The target is an STI1 domain-containing protein from Rotaria.

Target sequence: MEGYQQCTIGSSDDSEEVRKRALADPEIQQILGDPSMCLILDQMQNEPLAICEHLRNPVIAQKIQKLMNAGIIAIHLI

Starting binder sequence: SDERIRRLVEEVYRSWRESGEFDVPISVVKSFSEEEMKRFFKYAARYAMKEGKKAGLSPLEAKLIVAGFLVRIIMALQQ

The predicted pose of the binder on its target:
Amino acid sequence: MEGYQQCTIGSSDDSEEVRKRALADPEIQQILGDPSMCLILDQMQNEPLAICEHLRNPVIAQKIQKLMNAGIIAIHLI
Amino acid sequence: SDERIRRLVEEVYRSWRESGEFDVPISVVKSFSEEEMKRFFKYAARYAMKEGKKAGLSPLEAKLIVAGFLVRIIMALQQ
């Protein structure tokens, strides 16, 4: 079921390309390459309230904020 | 009830993804019991993952959408 819809053609146009370019940003790749961040992102799918604990750690909160500011987590666009 | 929680999650997610407006009825969500709040967040994560995959996002992109949705909910509740 990984092929539910091919990524580049999917339901989105410019927003998918913007997201792909943000994911190519070296700072963003460094954050997403952090093993702690990878574990946190996986944990949120099964234990979503665990993010409240992680947000109390200012290093993790800053990394999440950078992901939000880059529009990757995001958002509505800004 | 579970039906109310599901409907609420879907409306907030749809508004966010379609218009960029994150319209959480804060008083309703803050009135949830601890068990309702757990179910609310579990459904929110599951729904956002399902919708991301339906939209053709990669697994990483879908995880990031889930994270964004949950963080936005938390920020709204901490106003």
């Amino acid at each position: 079921m990984e092929g539910y819809q091919q990524c580049t053609i999917g339901s989105s146009d410019d927003s998918e390309e913007v997201r792909k370019r943000a994911l190519a940003d070296p700072e963003i790749q460094q954050i997403l390459g952090d093993p702690s961040m990878c574990l946190i992102l996986d944990q949120m799918q099964n234990e979503p309230l665990a993010i409240c604990e992680h947000l109390r750690n200012p290093v993790i909160a800053q990394k999440i904020q950078k992901l939000m500011n880059a529009g990757i987590i995001a958002i509505h666009l800004i | 009830s579970d039906e109310r929680i599901r409907r609420l999650v879907e409306e907030v997610y749809r508004s966010w993804r379609e218009s960029g407006e994150f319209d959480v009825p804060i008083s309703v969500v803050k009135s949830f019991s601890e068990e309702e709040m757990k179910r609310f967040f579990k459904y929110a994560a599951r729904y956002a993952m399902k919708e991301g995959k339906k939209a053709g996002l990669s697994p990483l992109e879908a995880k990031l959408i889930v994270a964004g949705f949950l963080v936005r909910i938390i920020m709204a509740l901490q106003q």

Every structure and every outcome described here comes from computational prediction, not from measurement.

## Step 1: A45V

The binder mutation A45V is predicted to be deleterious. A45, in helix 3, rests against target P48, whereas the valine variant cannot be placed on the target with confidence. The site may leave little room beyond a methyl group, and valine is also a poorer helix former than alanine. The starting design remains the baseline.

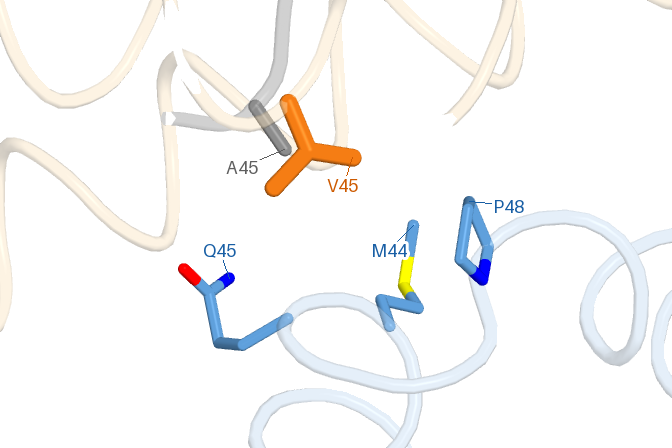
A45V beside target M44, Q45 and P48, with the old side chain in gray, the new one in orange and target residues in blue. These views use one predicted model apiece and draw its polar contacts as dashes; some don't hold up in repeat predictions, and the text doesn't count them.

## Step 2: L64Y/M75F

Predicted affinity decreases with L64Y/M75F, which is discarded. Both positions lie in binder helix 4, where L64 nestles among target L32, L41 and I72, and M75 meets target M68. No reliable binding mode emerges for the variant. Rigid aromatic rings may fit these surfaces less well than the aliphatic chains they replace, but the two effects cannot be separated.

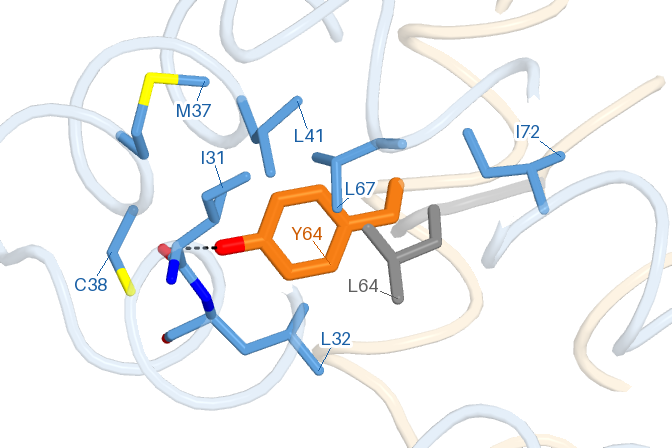
L64Y and its target surroundings, including L32, L41 and I72.

## Step 3: F41N/K63N

F41N/K63N is computed to be unfavorable. In the baseline, F41 of helix 3 covers target P48 and L49, while K63 of helix 4 forms a salt bridge with target D42 and lies against Q45. Asparagine offers neither a broad nonpolar face nor a positive charge. Either loss could explain why the variant's position becomes uncertain, and the baseline is retained.

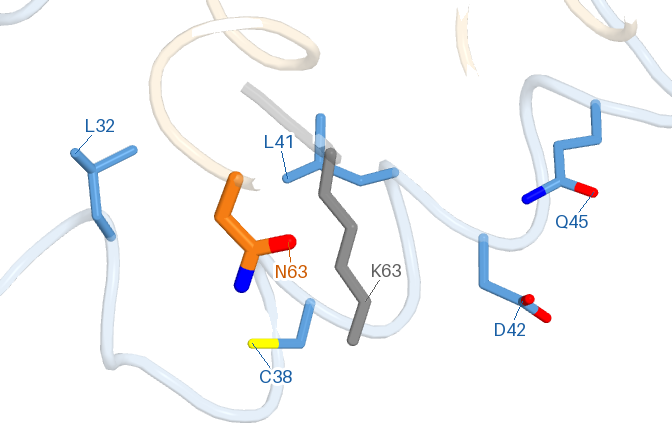
K63N near target L41, D42 and Q45.

## Step 4: E61N/L70D

E61N/L70D is predicted to diminish binding severely and is rejected. In binder helix 4, E61 contacts target R19 and L23, and L70 contacts target M44 and P48. The variant yields no dependable complex. Chemistry suggests two penalties: asparagine removes a negative charge beside an arginine, and aspartate puts one against a nonpolar surface, where shedding water is costly.

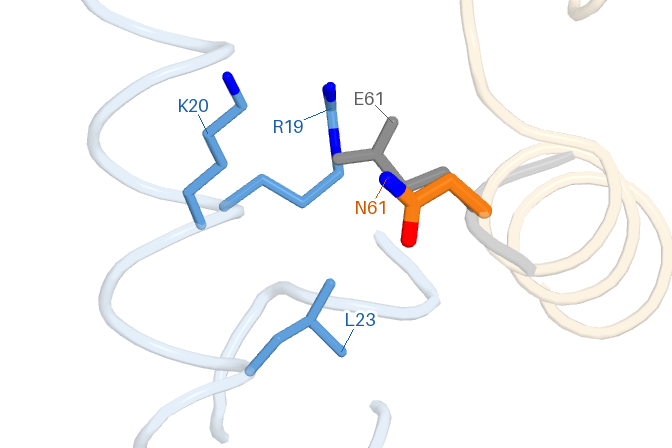
E61N near target R19, K20 and L23, with the variant laid onto the earlier design's pose.

## Step 5: L60P

L60P is predicted to be deleterious, so the baseline stands. Binder L60 only grazes target L32, and losing so light a contact hardly explains why the binding mode becomes uncertain. The cause may lie in the backbone, since proline lacks an amide hydrogen and could alter the start of helix 4.

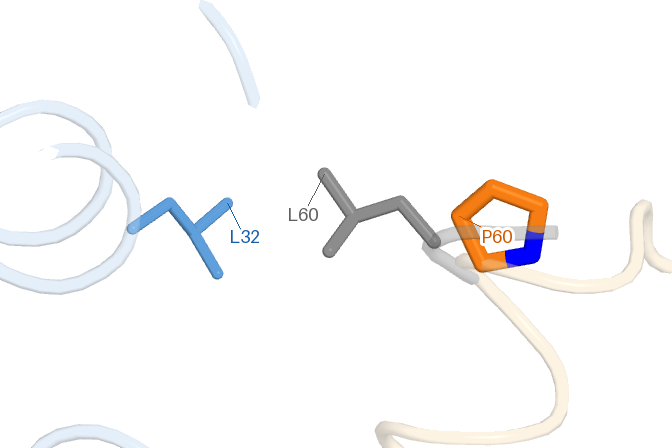
L60P next to target L32.

## Step 6: L70W

With L70W alone, predicted affinity decreases, and the mutation is dropped. Binder L70 fits against target M44 and P48, but the tryptophan variant has no well-defined placement. Together with step 4, this suggests that the site prefers a nonpolar side chain of moderate size. Hydrophobicity alone appears insufficient.

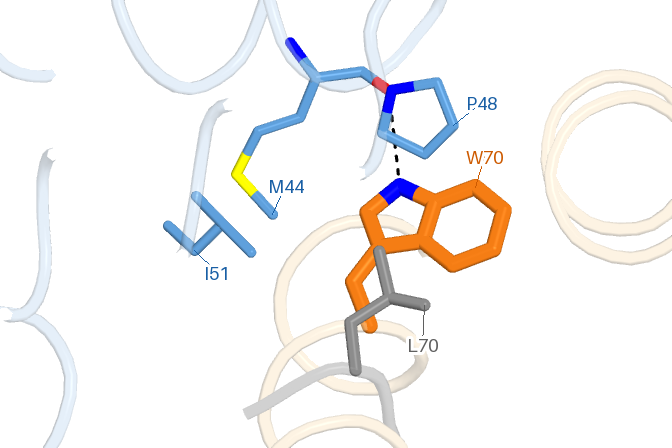
L70W beside target M44, P48 and I51.

## Step 7: L64V/A67K

The pair L64V/A67K is computed to be strongly unfavorable and is not kept. Binder L64 reaches target L32, L41 and I72, and A67, one helical turn along, touches target M44. The variant's contacts cannot be modelled reliably. Valine may be too short to span the leucine's partners, while lysine brings a charge to a hydrophobic surface, and either could be responsible.

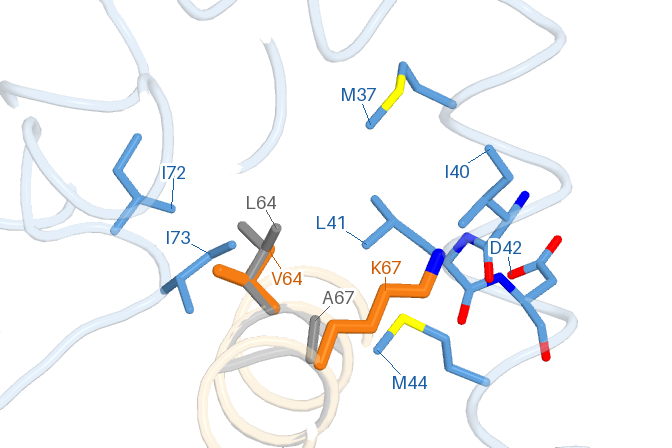
L64V/A67K near target L41, M44 and I72, with the variant laid onto the earlier design's pose.

## Step 8: A45F/G68F

A45F/G68F is predicted to diminish binding, leaving the starting design as the baseline. Binder A45 sits on target P48, and G68 in helix 4 just brushes target I73. With large rings at both positions, no clear binding mode is found. Crowding at position 45 would agree with step 1, although G68F may contribute too.

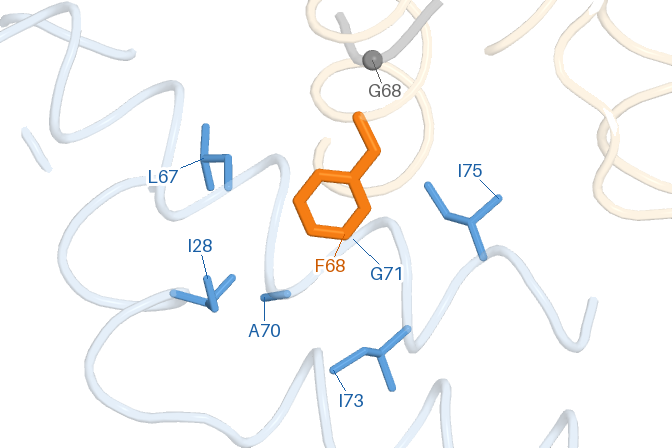
G68F among target residues including L67, I73 and I75.

## Step 9: Y13F/I74A

Y13F/I74A is predicted to boost binding greatly and becomes the baseline. Y13, in helix 1, has no consistent target contact, but F13, which lacks the hydroxyl, packs against target I75. In helix 4, I74 presses on target I51, C52 and L55, whereas A74 only skims them.

The binder also shifts on the target. Its F41 now reaches target I51 and C52, and its M37 takes over from K38 against target L49. Binder M49 and K63 both lose contact with target Q45. One interpretation is that the smaller residue at 74 lets helix 3 settle onto the hydrophobic surface while F13 adds an anchor elsewhere. Neither mutation is tested alone, so the credit belongs to the pair.

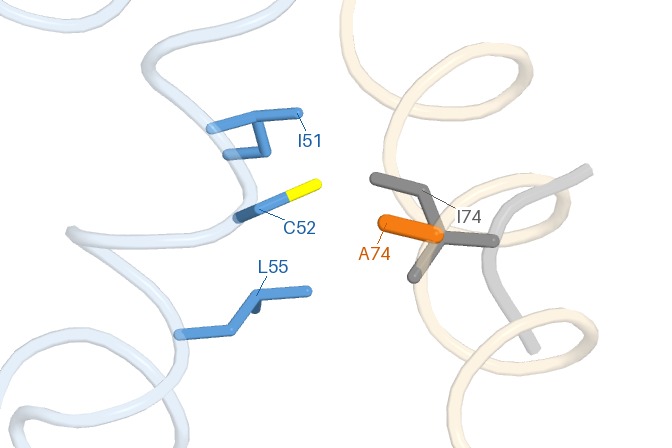
I74A facing target I51, C52 and L55.

## Step 10: R17Q/I65F

R17Q/I65F is predicted to be neutral. R17, in helix 1, lightly touches target I75, H76 and I78, whereas Q17 hydrogen-bonds to the backbone of target I75 and L77 and packs against L77. In helix 4, phenylalanine at 65 keeps the contact with target I75 and exchanges I73 for L77.

Binder W16, A55 and A67 also pick up target A74, L77 and I73, respectively. These additions bring no net benefit, perhaps because the end of the target chain can adopt several comparable arrangements. The baseline is unchanged.

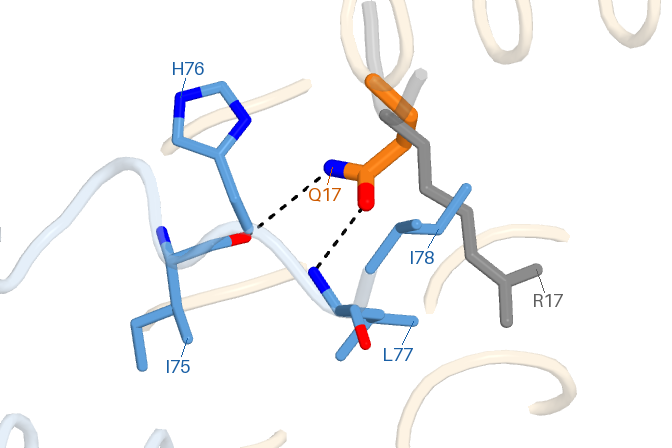
R17Q alongside target I75, H76, L77 and I78.

## Step 11: R17D/L64S

Predicted affinity decreases sharply with R17D/L64S, which is set aside. Binder R17 has only glancing contacts, but L64 now engages target L32, L41, I72 and I73. The variant's placement is unresolved. A small polar serine would leave that hydrophobic cluster unfilled, making it the likelier cause, although the charge reversal at 17 cannot be excluded.

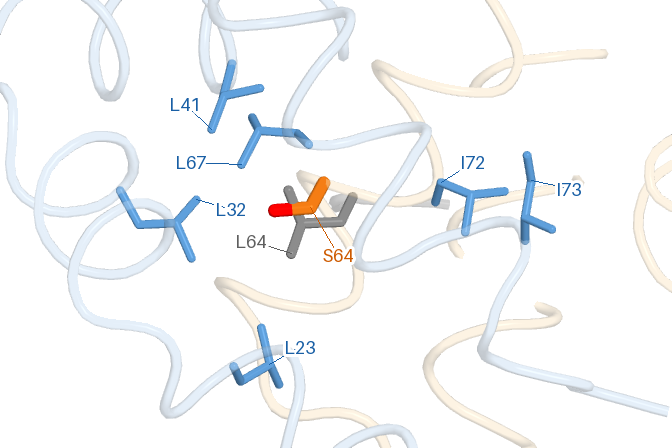
L64S among target residues including L32, L41, I72 and I73.

## Step 12: W16L

W16L is predicted to be beneficial and joins the baseline. In helix 1, leucine packs against target I75 just as tryptophan does. The differences appear elsewhere, as binder F69 gains a contact with target I75 and binder M37 loses its contact with target L49. The smaller side chain may let I75 sit more snugly between binder helices 1 and 4.

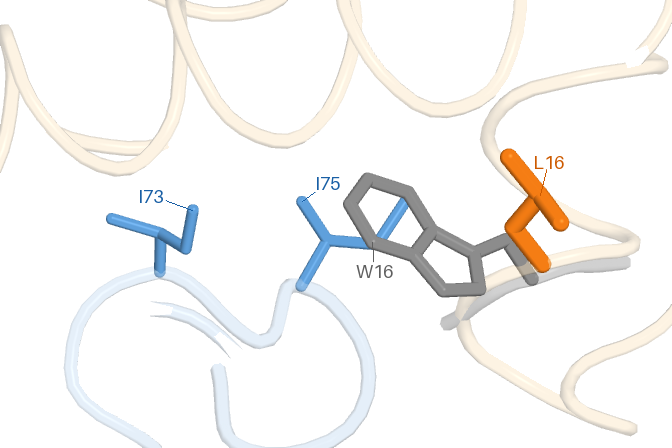
W16L near target I73 and I75.

## Step 13: K63L

K63L is computed to be highly unfavorable and is rejected. The salt bridge from binder K63 to target D42 disappears, and the leucine merely grazes target L41 and Q45. Helix 3 also loses packing, with F41 leaving target I51 and C52, and A45 leaving target P48.

New contacts from binder I65, R72 and M75 to target A74, I72 and M68, respectively, do not compensate. This single mutation suggests that the charge pair helps position the whole binder, which is consistent with step 3.

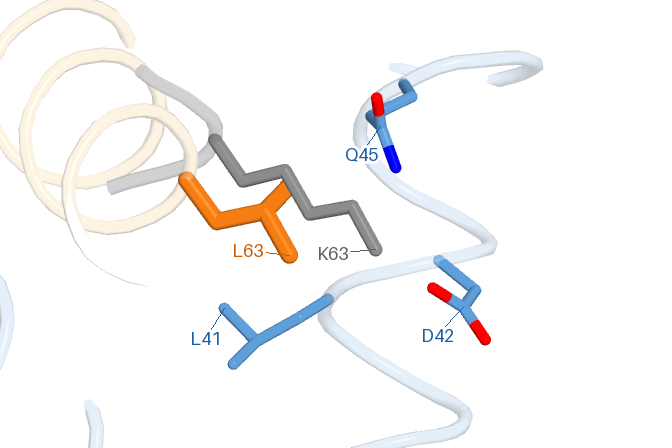
K63L opposite target L41, D42 and Q45.

## Step 14: L57F/A67L

Predicted affinity increases with L57F/A67L, and both mutations are carried forward. In the loop before helix 4, F57 keeps the leucine's partners, target R19 and I78, while offering them a broader face. Binder A67 only just reaches target L41, and leucine turns this into firm packing. Binder M37 regains target L49, while I65 loses target I73.

Position 67 thus accepts a larger side chain, so any harm from lysine in step 7 more plausibly reflects its charge than its size. How the present gain divides between the two mutations is unknown.

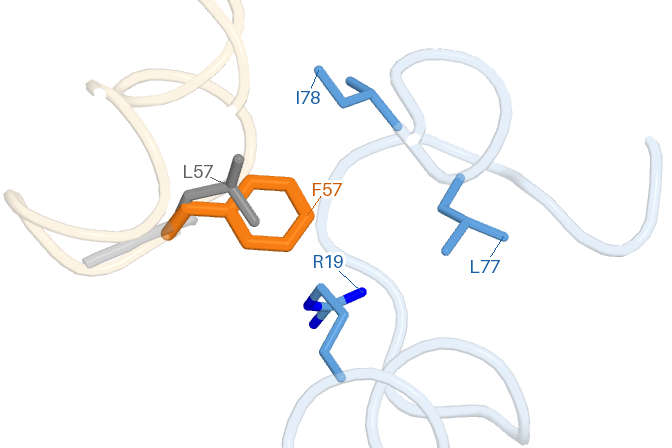
L57F beside target R19, L77 and I78.

## Step 15: E61D/L64A

E61D/L64A is predicted to be strongly deleterious, and the baseline holds. Binder E61 now forms a salt bridge with target R19 and packs against L23. Aspartate retains the charge but is one methylene shorter, and it makes no persistent target contact. Alanine at 64 loses target L32 and L41 and only brushes I72, I73 and A74.

Binder F57 also parts from target R19, and binder R17 from target H76. Both mutations shorten a side chain, so inadequate reach at either position is a reasonable explanation.

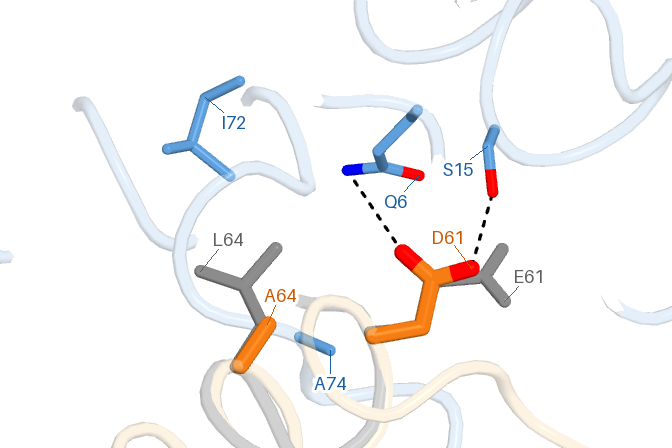
E61D/L64A with target Q6, S15, I72 and A74, showing the old binder laid onto the new pose.

## Step 16: I65V/R72H

I65V/R72H leaves predicted affinity essentially unchanged and is not adopted. In helix 4, valine preserves the contact that I65 makes with target I78. Binder R72 lightly touches target M68, and histidine adds only similarly faint contacts with target I73 and I75. Both positions seem tolerant, as step 10 also suggests for position 65.

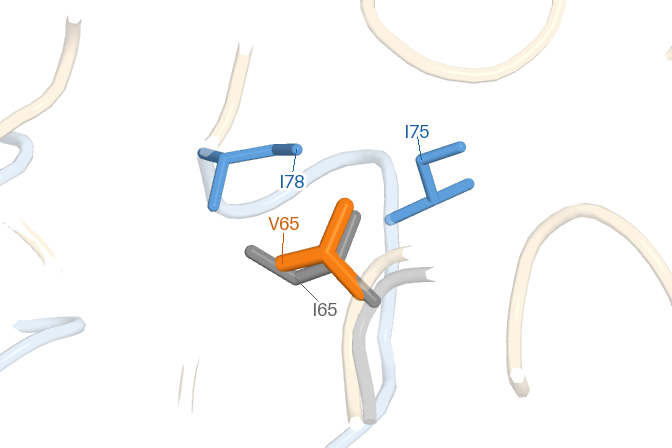
I65V near target I75 and I78.

## Step 17: K42N

K42N is predicted to be neutral, so lysine stays. Either side chain packs from helix 3 against target P48, and the variant adds a contact between binder L67 and target I64. Unlike K63, this lysine forms no salt bridge with the target, which may explain why its charge is dispensable.

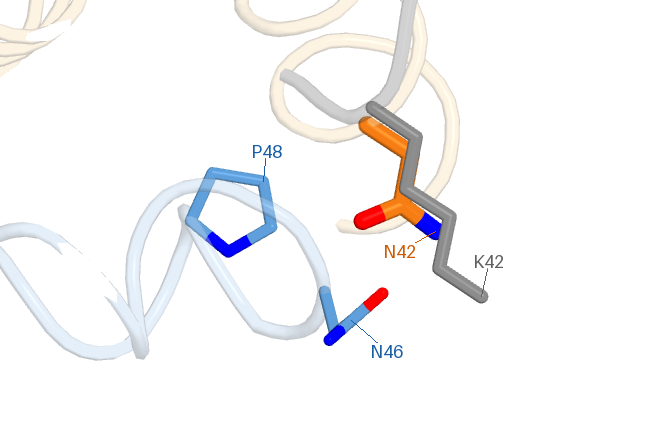
K42N next to target N46 and P48.

## The resulting design

The best design is the baseline set in step 14, carrying Y13F/W16L/L57F/A67L/I74A. Its interface is modelled with confidence, and its predicted affinity is far above that of the starting design.

Final binder sequence: SDERIRRLVEEVFRSLRESGEFDVPISVVKSFSEEEMKRFFKYAARYAMKEGKKAGFSPLEAKLIVLGFLVRIAMALQQ

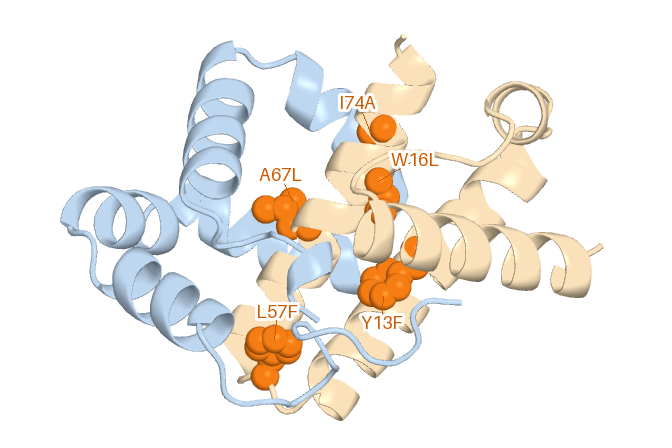
The final complex, with the target in pale blue, the binder in pale orange and side chains that differ from the start as orange spheres.

## What the target wants

The predictions favor a largely hydrophobic interface with closely matched side-chain sizes. In binder helix 4, leucine suits position 64 against target L32, L41, I72 and I73, position 67 against L41, and position 70 against M44 and P48. Binder V71 covers target I51, L55 and I64. In helix 3, the preferred arrangement has an aromatic F41 across target P48, L49, I51 and C52, and a small A45 against P48.

The end of the target chain is best served by nonpolar residues, with binder F13, L16 and F69 around target I75, and binder F13, F57 and I65 against I78. Leucine is favored over tryptophan at 16, and alanine at 74 is favored in combination with F13. Two salt bridges complete the modelled interface, joining binder K63 to target D42 and binder E61 to target R19. Binder positions 42, 65 and 72 appear more forgiving.

Single mutations argue against valine at 45, proline at 60, leucine at 63 and tryptophan at 70. Paired mutations argue, less directly, against replacing L64, shortening E61, making position 41 polar, or placing a charge at 67 or 70.